# Nanobody designs against a MoaD/ThiS family protein

The target is a MoaD/ThiS family protein from an Elusimicrobiota bacterium.

Target sequence: MIRVLFFAQLAERAGVAEATVPHRPTPGDLLAGRREWAFVKPAGARVAVNRAWSHWDSPLADGDEVAFLPPSTAL

Starting nanobody, numbered sequentially along the chain: QVQLVESGGGLVQAGGSLRLSCAASGNISGIYNVGWYRQTPGSQRELVATILADPRNYAGNTNYVDSVKGRFTISGDNAKNTVYLQMSSLKPEDTAVYYCNLLQADFTRPKVYNYWGQGTQVTVSS

Predicted complex (target, then binder):
């Protein structure tokens, strides 16, 4: 199982701030086939795995934490 | 809480160089994005350069606005919690107040926190 986190406005669009999902090989695969989360990559989200900056094709292990963050917010 | 202090601004002739520093202090942990922005009177703050940072690595994760590419370099020193902007081949249009920005992820809530420094004036004379 993978713990998934959506930060800031991504959480509102995703419908949740966090979820536990079945393991998939990469962060991109976690979102594939999930219509509610199809927006995340096109919105320019950045990926972190286990609290380190990562990539959409980085390998995932069972029990990993994957976070999606907005690309930049000047507030 | 995080505090940011910019330094290194000043008056310089066109074609000259300056190095800005953004020293961060306080509770800095996990992953964060540091950016340099600049602002002239009557305009919105504009992004200049960004660097992604985490406890492991700064390398390869920089971005620049087109008008400064090849002239400005953003870099970091994790040991000093400091990010630099090396500015070369300065032009009068680079005159602005330069601000440091830090976006930090808090994984316990989850939430992104946004911190700004006070700004440092850069004036490029012809």

All structures and binding outcomes here are computed predictions, and none comes from an assay.

Design 1. P110R in CDR3 may leave the binder about as potent as the starting design in predicted binding. The proline lies against target F7 and A17. Arginine keeps both and adds contact with target L5, a backbone hydrogen bond to A8 and a salt bridge to E18. It also nears the positive target R3, and binder I31, L52 and D54 each give up a contact, which may cancel the gains. The starting sequence remains the working design.

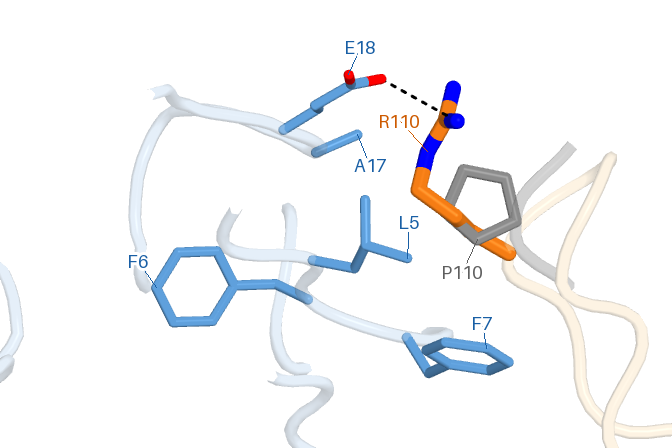
P110R beside target L5, F7, A17 and E18, with the old side chain gray, the new one orange and target residues blue. Only one of the repeated predictions is pictured each time, with dashes for its possible hydrogen bonds; the text counts only contacts that most of the models share.

Design 2. The predicted effect of P110G on binding, judged against the working design, is a reduction. The model cannot place this binder reliably. Glycine has no side chain to offer target F7 and A17, and may also loosen the loop. P110 stays.

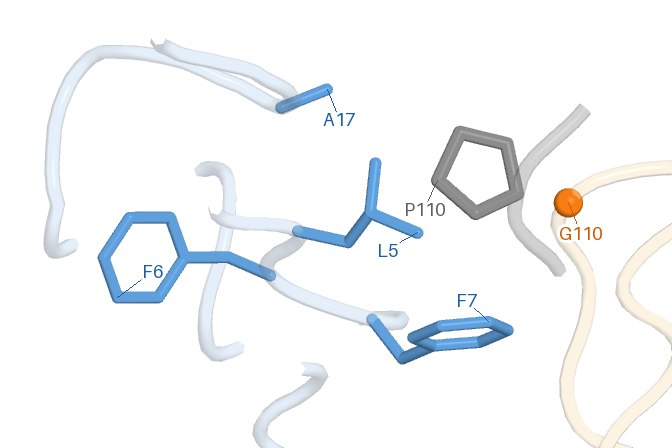
P110G beside target L5, F6, F7 and A17.

Design 3. Basically, F107E in CDR3 pushes predicted binding sharply downward. The phenylalanine sits among target L5, F7, R51 and A67, while the variant has no dependable bound structure. This mostly nonpolar patch probably buries a carboxylate poorly, even with target R51 nearby. F107 stays.

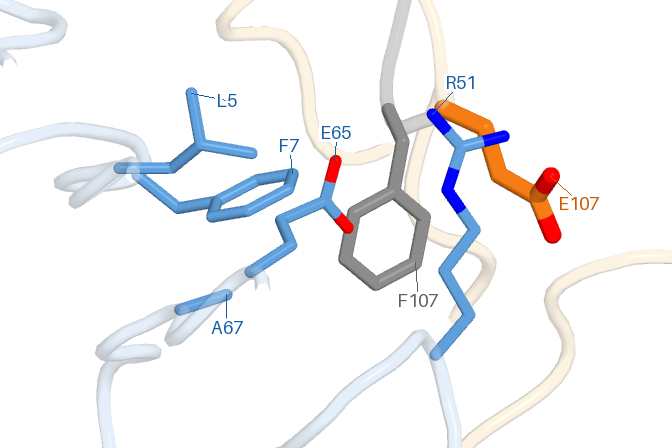
F107E overlaid on the earlier pose, among target L5, F7, R51, E65 and A67.

Design 4. L103F with F107R, both in CDR3, yields a binder expected to grip the target far less firmly than the working design. Binder L103 originally touches target S72, and the new contacts are uncertain. A charge at position 107 is again a plausible cause, but the bulkier F103 may contribute. Neither is kept.

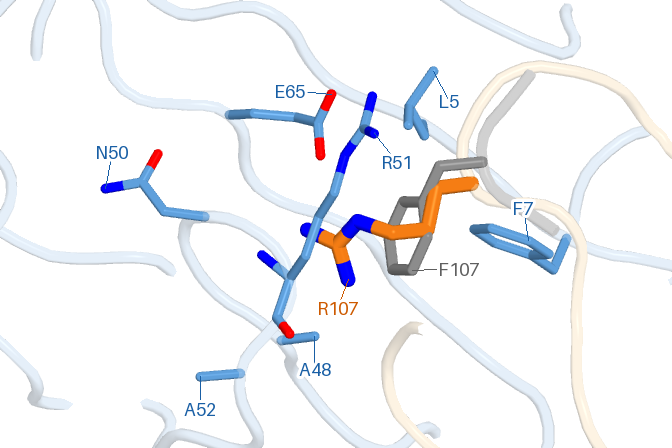
F107R overlaid on the earlier pose, near target L5, F7, A48, R51 and E65.

Design 5. The N33T, T108P and K111G replacements greatly reduce predicted affinity. In the working design, N33 in CDR1 grazes target R46, K111 in CDR3 grazes target F7, and binder T108 has no lasting partner. These slight contacts do not explain the loss, and the variant's placement is unresolved. A new proline and glycine could distort CDR3. All three are dropped.

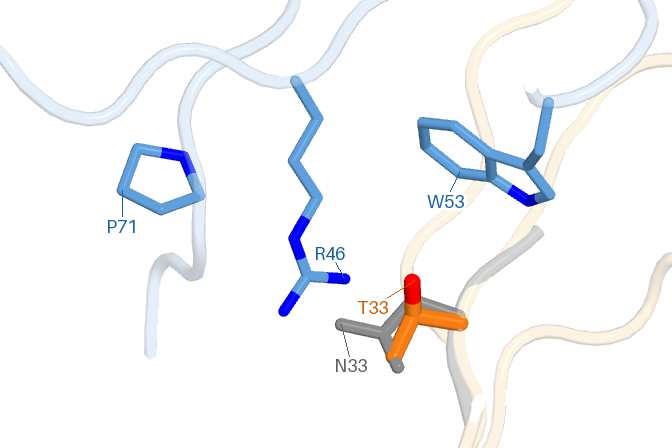
N33T overlaid on the earlier pose, near target R46, W53 and P71.

Design 6. A53R in CDR2 may render the binder more potent than the working design in modelled binding. Alanine and arginine both hydrogen-bond to target W53 through their backbone, so the contacts do not account for the gain. A53R enters the working design.

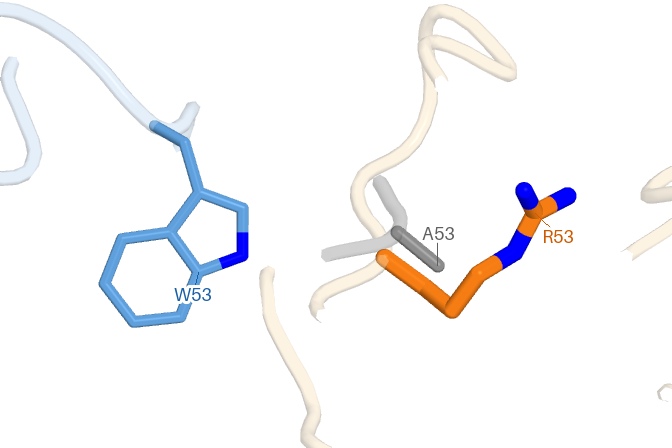
A53R beside target W53.

Design 7. The computed effect of F107Y on binding is a large reduction. Tyrosine adds only a hydroxyl, yet no trustworthy pose emerges. The site around target L5, F7 and A67 may lack either room or a hydrogen-bond partner for that group, so an aromatic ring alone seems insufficient. F107 stays.

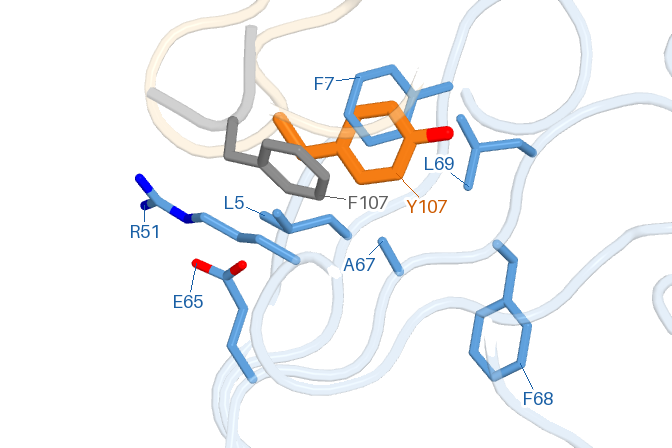
F107Y overlaid on the earlier pose, among target L5, F7, R51, A67 and L69.

Design 8. Together, I31L in CDR1 and P55G and R56T in CDR2 push predicted binding steeply downward. Binder I31 rests against target R51, A52, W53 and L69, while binder P55 and R56 only brush target R51 and A52, respectively. The variant's contacts cannot be assigned. Altered branching or a more flexible CDR2 could be responsible, and the set is discarded.

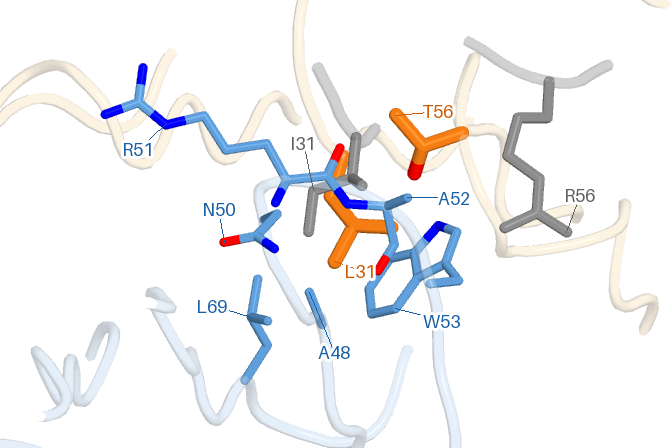
I31L and R56T overlaid on the earlier pose, near target R51, A52, W53 and L69.

Design 9. R53W yields a binder predicted to hold the target less firmly than the working design. The new tryptophan retains the backbone hydrogen bond to target W53, leaving the decline unexplained by contacts. Its large ring gains no partner and may suit this position less well than a polar group. Binder R53 stays.

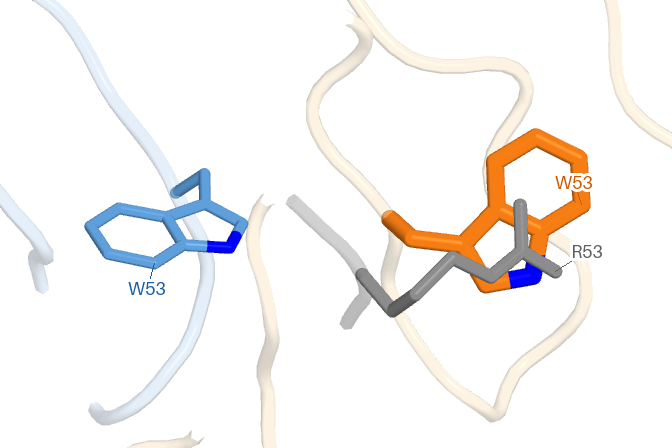
Binder replacement R53W beside target W53.

Design 10. The P110R replacement, now alongside A53R, enhances predicted affinity. As in design 1, arginine keeps target F7 and A17, reaches L5, bonds to the A8 backbone and pairs with E18, still close to R3. Elsewhere, binder L103 gains target S72 and binder F107 loses target L5. The earlier losses at binder positions 31, 52 and 54 do not recur, which may explain the different outcome. P110R is carried forward.

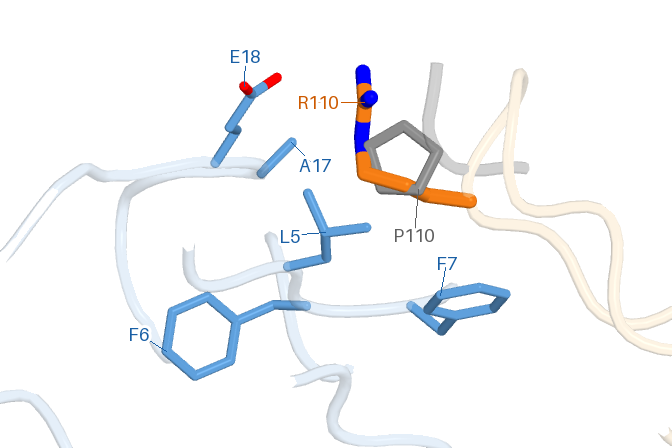
P110R beside target L5, F6, F7, A17 and E18.

Design 11. P55D in CDR2 with V112F in CDR3 may render the binder far more potent than the working design in predicted binding. Binder P55 has no stable contact, whereas aspartate touches target W53 and hydrogen-bonds to its backbone. Binder V112 reaches only target P70, whereas phenylalanine also covers the nonpolar F7, L69 and L75. Binder I31 and Y32 gain hydrogen bonds to target W53 and S72, respectively, and binder R110 is no longer near target R3. Both replacements plausibly help, though their shares are unknown, and both are kept.

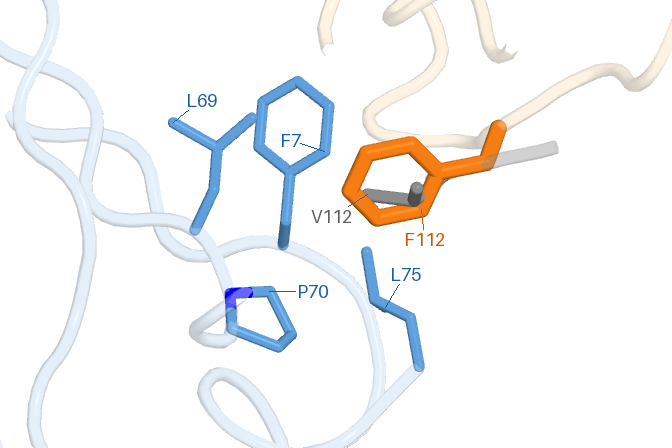
V112F among target F7, L69, P70 and L75.

Design 12. The modelled effect of D55E, R56K and F112M on binding is a reduction. Although the CDR2 charges are preserved, E55 loses the hold on target W53 and K56 loses arginine's hydrogen bond to target H55, suggesting that side-chain geometry matters. Methionine touches target A8 and P70 but gives up F7, L69 and L75. New contacts elsewhere with target P71 and T73 apparently do not compensate. The working design is unchanged.

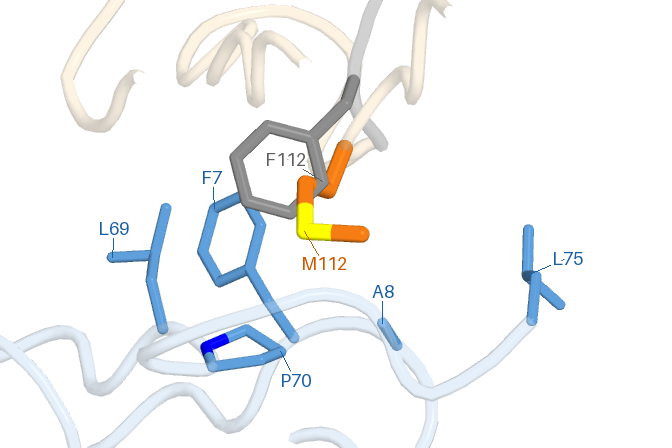
F112M among target F7, A8, L69, P70 and L75.

Design 13. Basically, R53H leaves predicted binding about where it is. Histidine keeps the backbone hydrogen bond that arginine now makes to target R46. Contact with target W53 disappears, as does the bond from binder R56 to target H55, at little apparent cost. Binder R53 is retained.

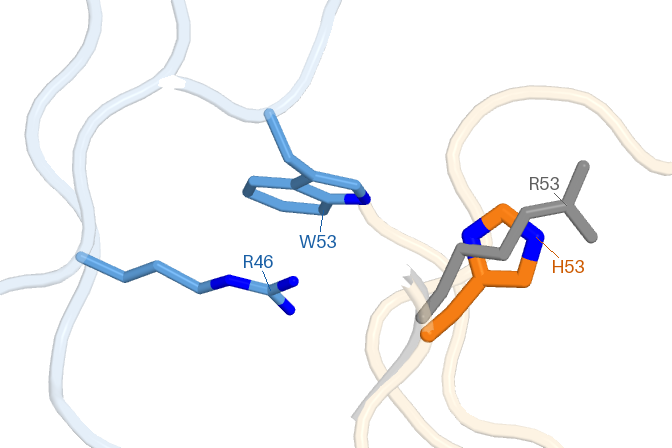
R53H beside target R46 and W53.

Design 14. Combining I31L and N33Y in CDR1 with L52D in CDR2 yields a binder expected to grip more firmly than the working design. Position 31 trades a backbone hydrogen bond to target W53 for packing against R51, A52, W53 and L69. Binder N33 has no persistent partner, but tyrosine spans target W53, P71, S72 and L75 and hydrogen-bonds to the P70 backbone. Binder D52 turns leucine's simple contact with target R46 into a salt bridge and also meets W53. The pose shifts, with binder Y32 releasing target R46 and W53 as binder R53 and D54 bond to that tryptophan. Added ring contact and charge pairing probably help, but no replacement is isolated. All three are carried forward.

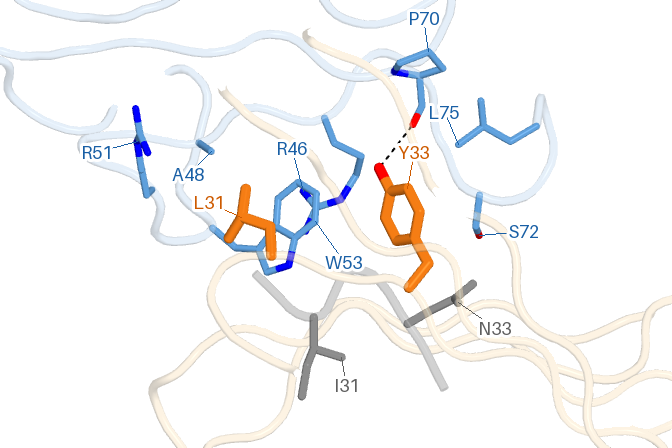
N33Y and I31L near target R46, R51, W53, P70, S72 and L75.

Design 15. The A105V replacement in CDR3 reduces computed affinity. Valine keeps alanine's contact with target F7 and adds L69. However, binder Y33 loses target P71, and binder R110 loses its backbone bond to target A8. The branched side chain may crowd a snug site and displace its neighbours. A105 stays.

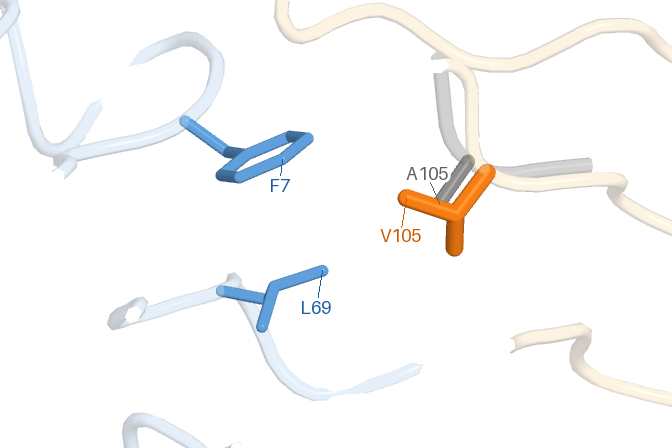
A105V beside target F7 and L69.

Design 16. L31I, Y33F and D52Y may render the binder far less potent than the working design in predicted binding. Isoleucine retains only target R51. Phenylalanine, lacking the hydroxyl, touches target R46, W53 and S72 but makes no bond to P70. Binder Y52 lies against target R46 and W53 without a salt bridge. The pose shifts, and binder D54 loses target W53. The missing polar interactions are a likely cause, though the replacements cannot be separated. None is kept.

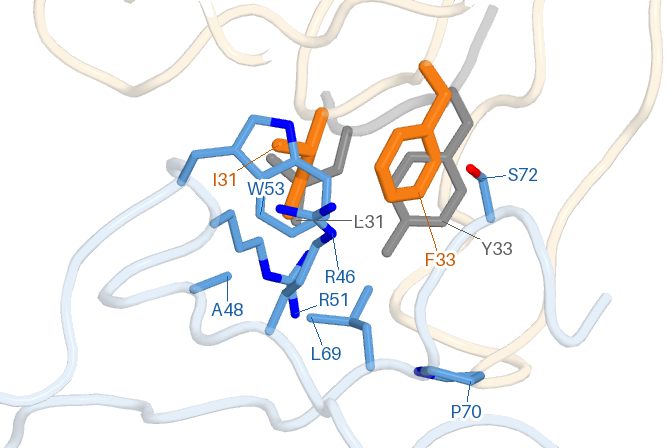
Y33F and L31I near target R46, R51, W53, L69, P70 and S72.

Design 17. The predicted effect of F112H on binding, judged against the working design, is a large reduction. Histidine still meets target F7 and L75 but loses L69. Its smaller, polar ring probably matches this hydrophobic surface poorly. As a single replacement, it supports a role for binder F112 itself, which stays.

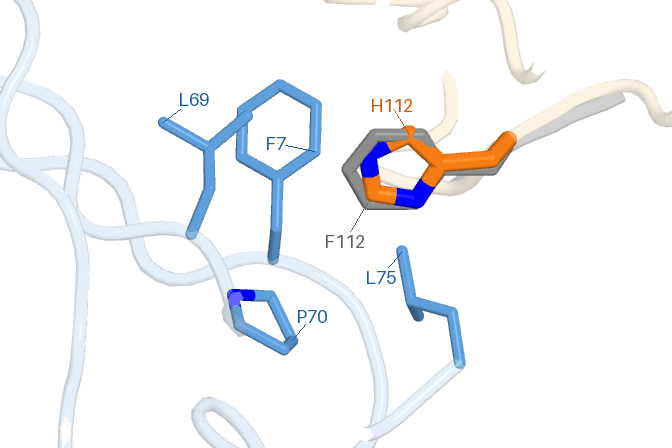
F112H among target F7, L69, P70 and L75.

Design 18. Together, D52N, F107D and R110K push modelled binding far downward, and no reliable complex emerges. Asparagine removes the charge that pairs with target R46. Aspartate puts a charge where phenylalanine meets target L5, F7, R51 and A67. Lysine stays positive but may not reproduce arginine's fit around target F6, A17 and E18. Earlier designs make position 107 a likely cause, without clearing the others. The set is dropped.

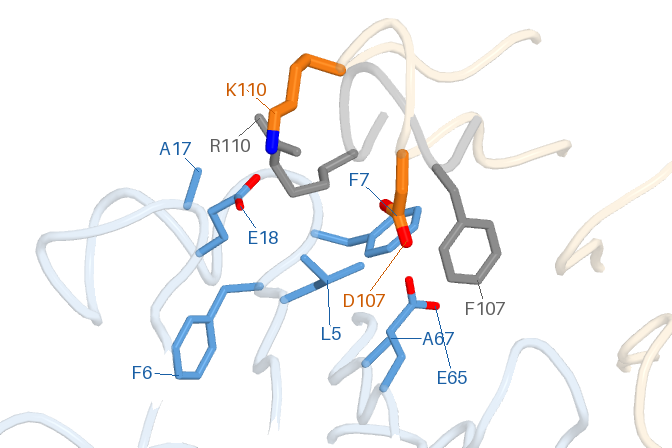
R110K and F107D overlaid on the earlier pose, near target L5, F7, A17, E18, E65 and A67.

Design 14 is the best overall, with a confidently modelled interface and far better predicted binding than the start. It carries I31L, N33Y, L52D, A53R, P55D, P110R and V112F.

Final sequence: QVQLVESGGGLVQAGGSLRLSCAASGNISGLYYVGWYRQTPGSQRELVATIDRDDRNYAGNTNYVDSVKGRFTISGDNAKNTVYLQMSSLKPEDTAVYYCNLLQADFTRRKFYNYWGQGTQVTVSS

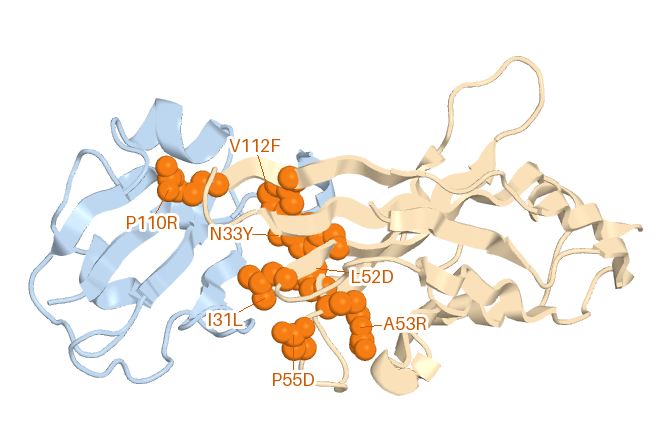
The whole final complex, with the target pale blue, the binder pale orange and side chains that differ from the start as orange spheres.

The predictions favor a CDR3 that covers the nonpolar surface around target F7. Phenylalanine at binder 107 reaches target L5 and A67, and phenylalanine at binder 112 reaches target L69 and L75. A small alanine suits binder 105. Arginine at binder 110 pairs with target E18, although its benefit depends on the rest of the sequence.

Around target W53, the predictions favor CDR1 and CDR2 residues that combine packing with polar bonds: leucine at binder 31, tyrosine at 33 to bond with the target P70 backbone, aspartate at 52 opposite target R46, and aspartate and arginine at binder 55 and 56. These preferences come from grouped replacements and are less certain individually. Binder 53 bonds through its backbone and does about equally well with arginine or histidine.

The predictions disfavor a charge or hydroxyl at binder 107, histidine at 112, the added bulk of valine at 105, glycine at 110 and tryptophan at 53.